Changing a nanobody against a Pseudomonas DUF742 domain-containing protein

The surface this nanobody covered on its target, a DUF742 domain-containing protein from Pseudomonas, was mostly helical, with some loop residues alongside. It mixed nonpolar side chains with threonines and charged groups. Every structure and outcome here was computed, so what I say about binding is a prediction with no measurement behind it.

Target sequence: MSHEHQRIDLAILRIVRRLCSSRPRKLTFGQIYIELVRACTSLPAIPVCVTTVDTMVREGLLTSAKVLEPDLSFPYTQHLISGLTEIGAASLADQRVTCSR

Starting nanobody: QVQLVESGGALVQPGGSLRLSCAASGFTFSIFNMRWYRQAPGKEREWVAGIRSILGRTSYEDSVKGRFTISRDDARNTVYLQMNSLKPEDTAVYYCAAEAPVGAVVSGGNDYWGQGTQVTVSS

Predicted structure:
């Protein structure tokens, strides 16, 4: 449980690095979520995952090309993610050993 | 429904150590930033330390840097404050607080506070 949240934040960094590393791309939350499902044996509910991505953008770890406003059917801020920031990439490098386990 | 319960406050001599705990329930702990505040008698409450939900990044008020360490255990829904090299000016009621992520509907959008635990540093 305690590592579940840290694992999805690190997993998100790895996914974004992998999917955006070769060419400019704009990733939807759905594209990130599909990769989280593949990477994580225990995954929080969708509202927690989408909130984690939004928080990572606001904390300067992910680059957002576009903000998608909440609506009544999906009341969460979403982003089109275009990559890692320098801080996001550095944070992933510092955590590589813990992620191999 | 929501609870933050601090514990570990005690009377200790200058130079001593204490570990405060804050047990959380009733909300999604893992997405909240956790903070410690303190309030000395007759003074305004002041921020002491924070630990972010993302990557567990920590920050400290200048007067406690190097002496206090904040940590979190998301499996136990608990945040800690390890206080070393305690001084009489650290005497205060210590409060745990949970800061909701901006725009987070899943959290209910509110910050939460505990009731406090007394730390007294006196010879």
């Amino acid at each position: 449980m305690s590592h579940e949240h840290q694992r999805i934040d690190l997993a998100i960094l790895r996914i974004v690095r992998r999917l955006c590393s070769s060419r400019p791309r704009k990733l939807t939350f759905g594209q990130i979520y599909i990769e989280l499902v593949r990477a994580c044996t225990s995954l929080p509910a969708i509202p927690v995952c989408v909130t984690t991505v939004d928080t990572m953008v606001r904390e300067g770890l992910l680059t957002s090309a576009k903000v998608l406003e909440p609506d009544l059917s999906f009341p969460y801020t979403q982003h089109l993610i275009s990559g890692l920031t320098e801080i996001g990439a550095a944070s992933l490098a510092d955590q590589r050993v813990t992620c191999s386990r | 429904q929501v609870q933050l319960v601090e514990s570990g406050g005690a009377l200790v001599q200058p130079g001593g150590s204490l570990r405060l705990s804050c047990a959380a329930s009733g909300f999604t702990f893992s997405i909240f930033n956790m903070r410690w505040y303190r309030q000395a008698p007759g003074k305004e409450r002041e921020w002491v330390a924070g630990i972010r939900s993302i990557l567990g990044r920590t920050s400290y008020e200048d007067s406690v840097k190097g002496r206090f360490t904040i940590s979190r255990d998301d499996a136990r829904n608990t945040v800690y404050l390890q206080m070393n090299s305690l001084k009489p000016e650290d005497t205060a009621v210590y409060y745990c607080a949970a800061e909701a992520p901006v725009g987070a509907v899943v959290s209910g959008g509110n910050d939460y506070w505990g009731q406090g635990t007394q730390v007294t540093v006196s010879s």

Numbering runs sequentially along each chain, not by an antibody scheme. At the start, the binder's CDR2 loop placed R52 in a salt bridge with target E59, I54 against target D9, T55, M56 and E59, and L55 against target D9, L10 and L61. In CDR3, V102, V105 and V106 met target R58, Y76 and P47, respectively. Each round was built on and compared with the best design so far, which I call the reference.

1. The L55Y variant showed reduced predicted binding. The binder's leucine had rested against target D9, L10 and L61, with a backbone hydrogen bond to D9. With tyrosine, the binder could not be placed reliably, so the new contacts were unknown. My inference is that a large ring with a polar tip suited this leucine-lined spot poorly.

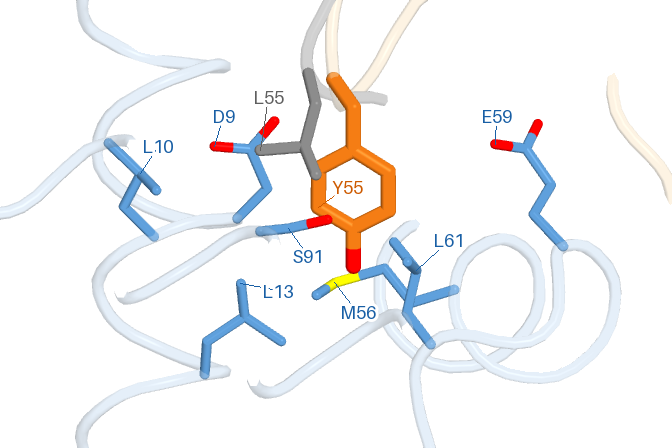
L55Y overlaid on the earlier pose near target D9, L10 and L61, with the old side chain gray, the new one orange and target residues blue. These views use one predicted model apiece and draw its polar contacts as dashes; the discussion ignores those that don't recur across predictions.

2. Variant N33H+R52K came out with a loss in computed affinity. N33 in CDR1 had only grazed target E59, whereas binder R52 had formed a salt bridge with it. No dependable complex emerged. Lysine keeps the charge but lacks arginine's flat, hydrogen-bonding guanidinium group, which may have mattered, although the histidine could also have been responsible.

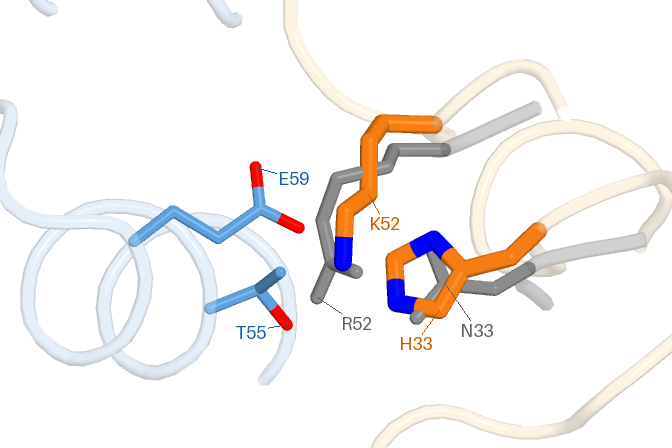
N33H+R52K shown with target T55 and E59.

3. The L55T mutant was expected to bind less avidly than the reference, still the starting design. Its position on the target was uncertain. Threonine is shorter and more polar than leucine, so it probably could not reproduce the nonpolar contact with target L10 and L61.

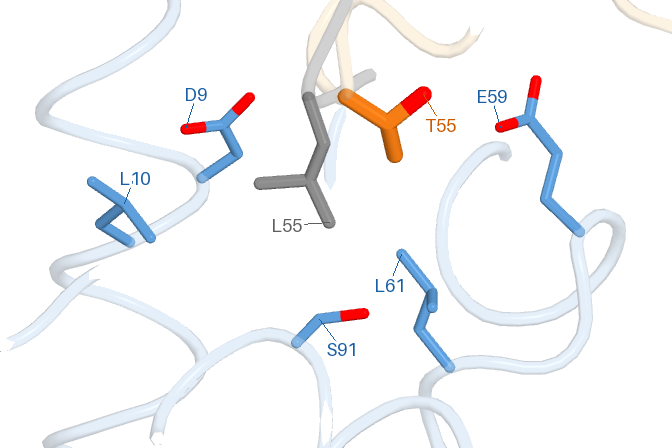
L55T overlaid on the earlier pose, beside target D9, L10 and L61.

4. The S30M form gripped the target more tightly in the prediction. Serine at this CDR1 position had made no consistent contact, while methionine reached target H5, P44 and V48. A longer, flexible, nonpolar side chain plausibly covered proline and valine surface that serine had left exposed. S30M was carried forward in the new reference.

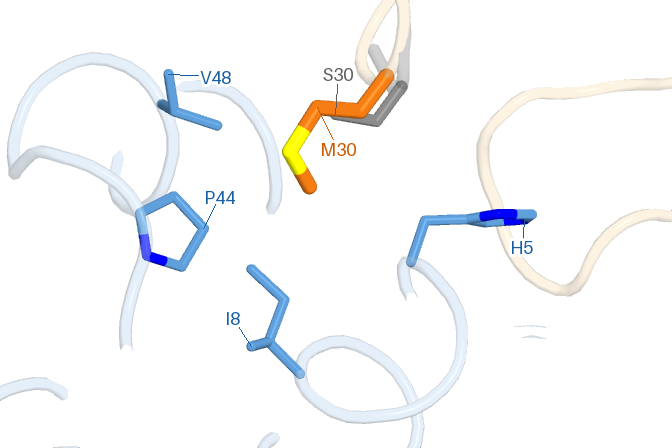
S30M shown with target H5, I8, P44 and V48.

5. Carrying R52G+V102M, the binder was predicted to attach far less firmly. Binder R52 had paired with target E59, and V102 in CDR3 had only brushed target R58 in this reference. The variant had no trustworthy placement. Glycine cannot form a salt bridge, which made it the likelier cause, but neither change was tried alone.

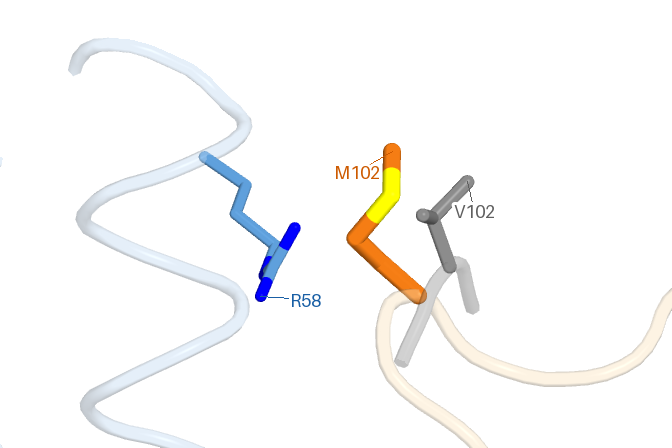
V102M overlaid on the earlier pose, next to target R58.

6. The L55D variant showed greatly reduced binding in the calculation. Leucine's contacts with target D9, L10 and L61 gave way to an unresolved binding geometry. Aspartate would put a negative charge beside the acidic D9 and against nonpolar leucines, so both repulsion and the cost of shedding water were plausible penalties.

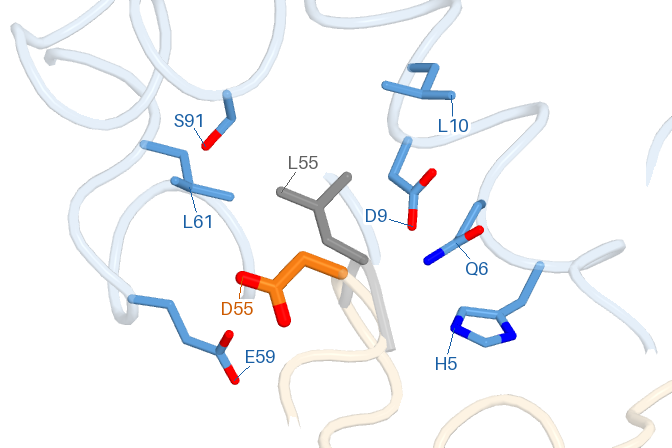
L55D overlaid on the earlier pose, among target D9, L10, E59 and L61.

7. Variant G103Y+V105P gave a large gain in predicted affinity. In CDR3, G103 had lacked any lasting contact. The tyrosine lay against target V50, D54 and T77, made a backbone hydrogen bond to target T51, and hydrogen-bonded to the backbone of T77. Binder P105 kept valine's contact with target Y76 and added P47, while binder T28 gained contact with target V48. The ring probably filled unused surface, and proline may have stiffened the loop, but this round could not divide the credit. Both changes joined S30M in the reference.

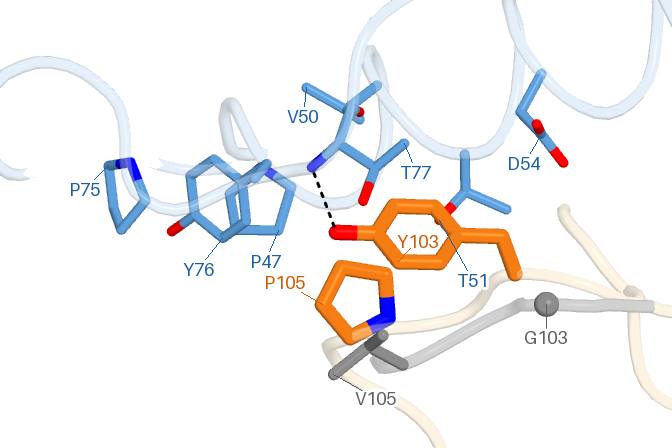
G103Y+V105P shown with target P47, V50, T51, D54, Y76 and T77.

8. The I54N mutant was expected to bind far less avidly than this new reference. The CDR2 isoleucine had nestled against target T55, M56 and E59, and the mutant could not be positioned with confidence. Asparagine's amide needs hydrogen-bond partners, which likely made it a poor substitute for a hydrocarbon next to methionine.

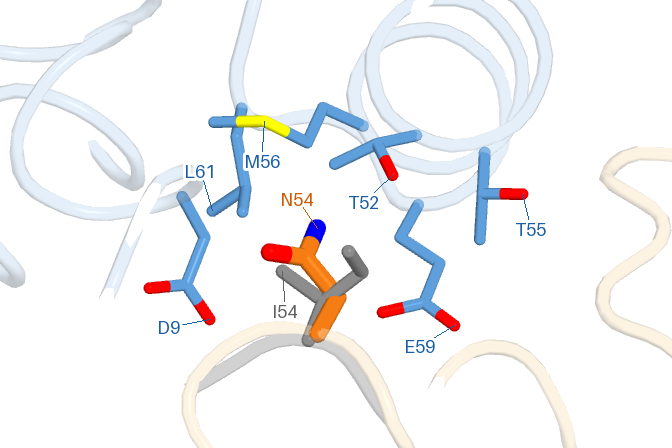
I54N overlaid on the earlier pose, near target T55, M56 and E59.

9. The A104S+V106K form had a much weaker modelled grip. In CDR3, A104 had lightly touched target T51, and V106 had sat against target P47 and V48. The new contacts could not be established. A charged lysine seemed ill suited to that nonpolar patch, though the serine may have contributed.

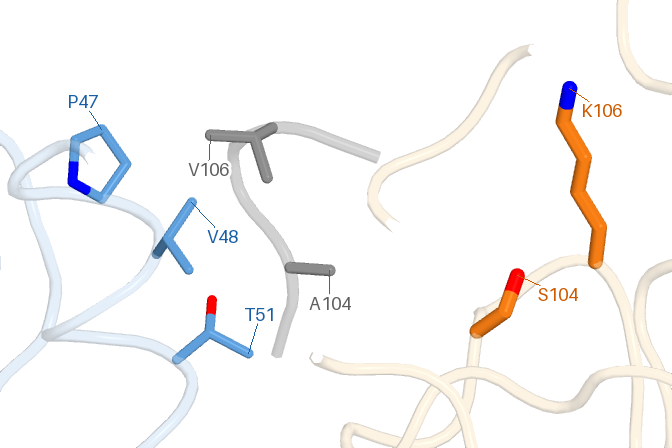
A104S+V106K overlaid on the earlier pose, by target P47, V48 and T51.

10. With Y103G+P105L, the binder was computed to attach much less firmly. The tyrosine's packing and hydrogen bonds disappeared, leaving glycine just skimming target D54 and R58. Leucine only grazed target D54 and T77, whereas proline had met P47 and Y76. The binder also shifted, so its P101 lost target T51 and its V106 lost target P47. This suggested that the replaced pair had helped seat the surrounding CDR3 loop.

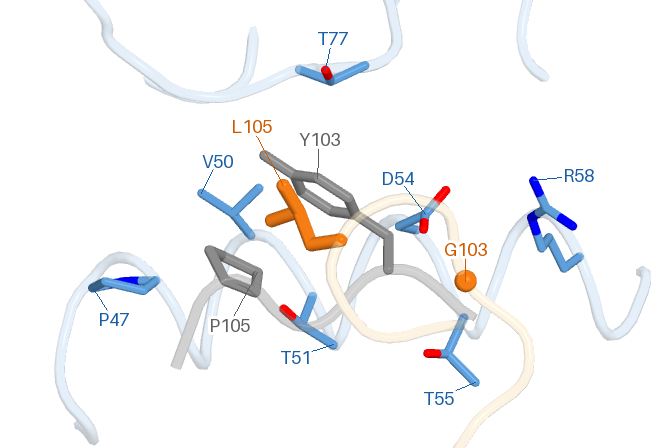
Y103G+P105L shown with target P47, V50, T51, D54, R58 and T77.

11. The R57M+P105W variant showed sharply reduced predicted binding. R57 in CDR2 had formed its own salt bridge with target E59, and binder P105 had fitted against target P47 and Y76. No reliable arrangement was found. Methionine removed a charge, while tryptophan added bulk and released proline's backbone constraint, so either change could have explained the loss.

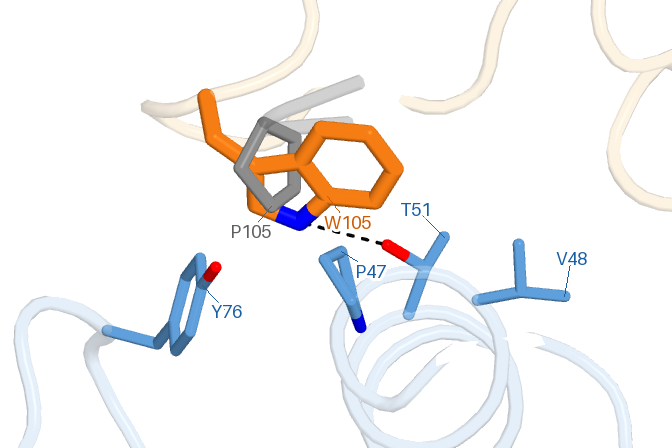
P105W shown with target P47, V48, T51 and Y76.

12. Variant G108E registered a large loss in computed affinity. This CDR3 glycine had no persistent contact with the target, and the variant's placement was uncertain, so contacts did not explain the result. Possibly the loop needed glycine's backbone freedom or tolerated the added charge poorly.

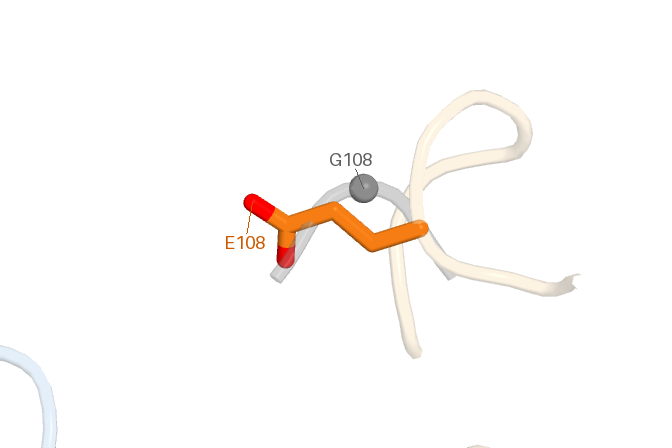
G108E, with no target residue close enough to be drawn.

13. The N33H+L55D mutant was predicted to bind much less avidly than the reference. Binder N33 had been at the fringe of target E59, and binder L55 against target D9, L10 and L61. The mutant yielded no convincing complex. L55D alone had been very costly in round 6 and could have accounted for this, leaving the histidine's effect unknown.

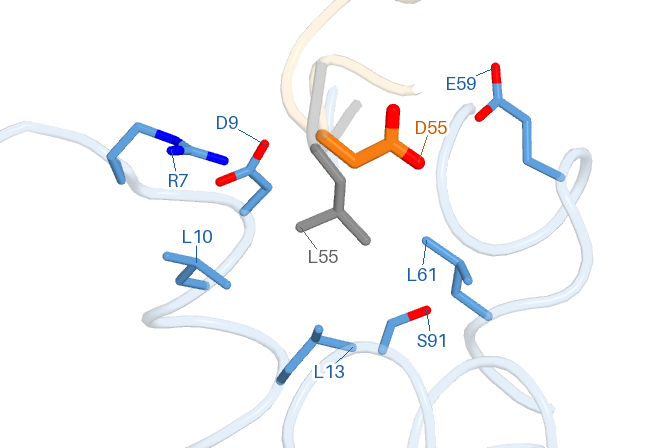
L55D overlaid on the earlier pose, near target R7, D9, L10 and L61.

14. The Y103H form held the target far less tightly in the model. Tyrosine had engaged target V50, T51, D54 and T77, but histidine kept no stable contact, and binder P105 lost target P47 and Y76 as well. This single change showed that the tyrosine mattered even with the proline present. The smaller, more polar ring presumably lacked the reach to pack and hydrogen-bond in the same way.

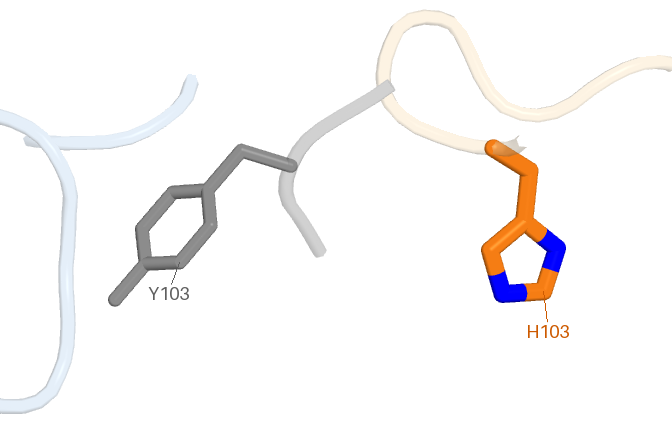
Y103H with the old binder overlaid on the new pose and no target residue near enough to be drawn.

15. Carrying L55Y, the binder was expected to attach far less firmly than the reference. As in round 1, replacing the leucine that met target D9, L10 and L61 left the binding geometry in doubt. The contacts gained in CDR1 and CDR3 had apparently not made this CDR2 position any more tolerant of tyrosine.

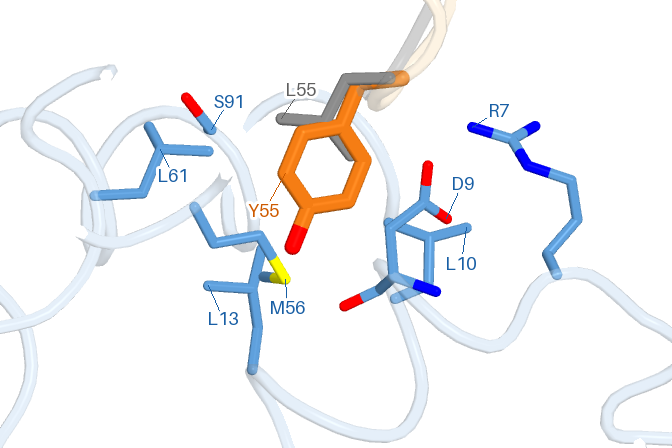
L55Y overlaid on the earlier pose, beside target D9, L10, L13 and L61.

16. The I31Y+P105W variant showed much weaker computed binding. I31 in CDR1 had leaned on target T51, and binder P105 on target P47 and Y76. Neither new ring could be located reliably, though crowding was a reasonable guess. P105W had now appeared in two heavy losses, but always with another change, so its own cost was unsettled.

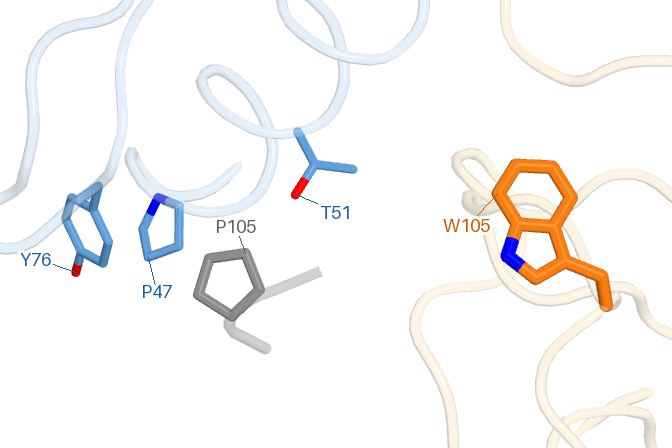
P105W overlaid on the earlier pose, near target P47, T51 and Y76.

17. Variant Y103W brought a large drop in predicted affinity. Tyrosine's fit against target V50, D54 and T77 was replaced by an uncertain placement. Tryptophan is aromatic too, but it is bulkier and has no hydroxyl. Taken with the glycine and histidine results, this suggested that the site favored tyrosine's particular shape and hydrogen bonding.

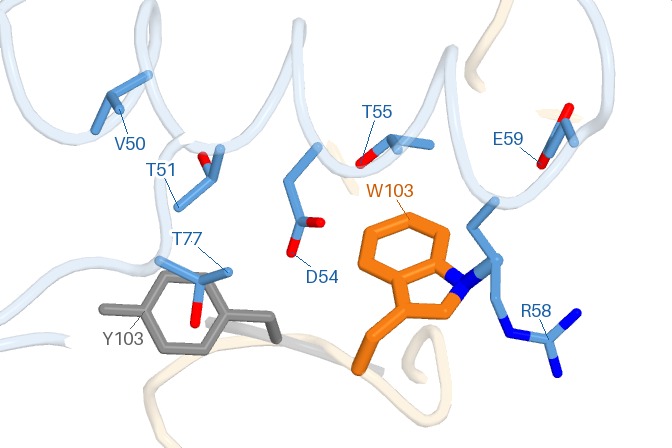
Y103W shown with target V50, T51, D54 and T77.

18. The I31V mutant was expected to bind about as avidly as the reference. Valine rested on target T51 as isoleucine had. Both are branched and nonpolar, and isoleucine's extra carbon seemed to add little at this CDR1 position. The change was not carried forward.

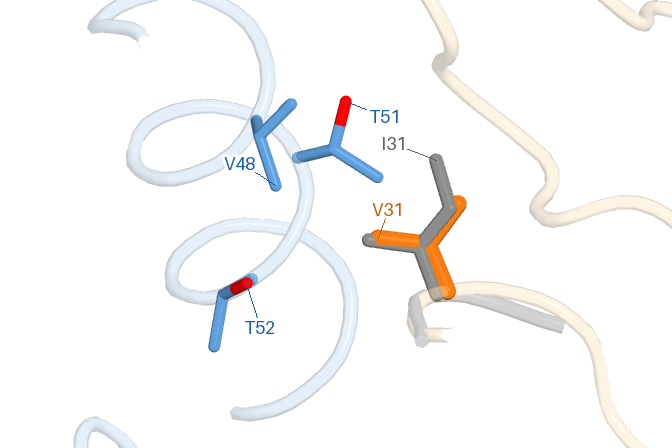
I31V shown with target V48, T51 and T52.

The best design overall was S30M+G103Y+V105P, reached in round 7. It was predicted to bind far better than the starting nanobody, and its interface was modelled with confidence.

Final sequence: QVQLVESGGALVQPGGSLRLSCAASGFTFMIFNMRWYRQAPGKEREWVAGIRSILGRTSYEDSVKGRFTISRDDARNTVYLQMNSLKPEDTAVYYCAAEAPVYAPVSGGNDYWGQGTQVTVSS

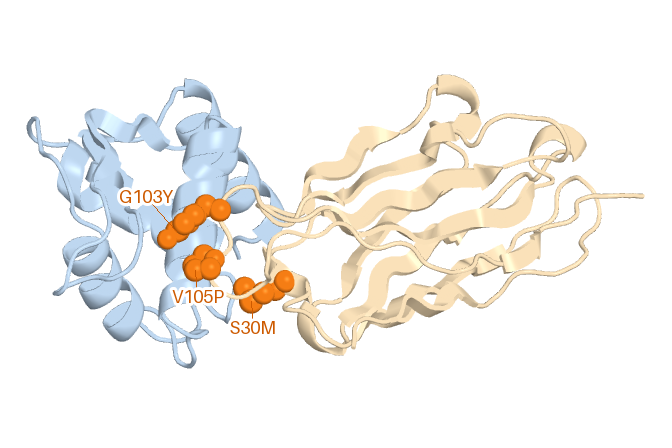
The whole final complex, with the target pale blue, the binder pale orange and the side chains changed by S30M+G103Y+V105P as orange spheres.

So what did this target want from a binder? In CDR2, the predictions favored medium-sized aliphatic side chains: I54 against target T55 and M56, and L55 against target L10 and L61. They also favored keeping binder R52 and R57 in salt bridges with target E59, although neither arginine was changed alone.

In CDR3, they favored tyrosine at 103, covering target V50, D54 and T77 and hydrogen-bonding to T51 and T77. Compact nonpolar residues, binder P105 and V106, suited the patch formed by target P47, V48 and Y76, on the weaker evidence of paired changes. In CDR1, methionine at 30 usefully reached target P44 and V48, and either isoleucine or valine served at 31.

The predictions argued against polar, acidic or aromatic replacements at binder position 55, asparagine at 54, histidine or tryptophan at 103, and glutamate at 108. Less certainly, they also discouraged larger side chains at 105 and lysine at 106.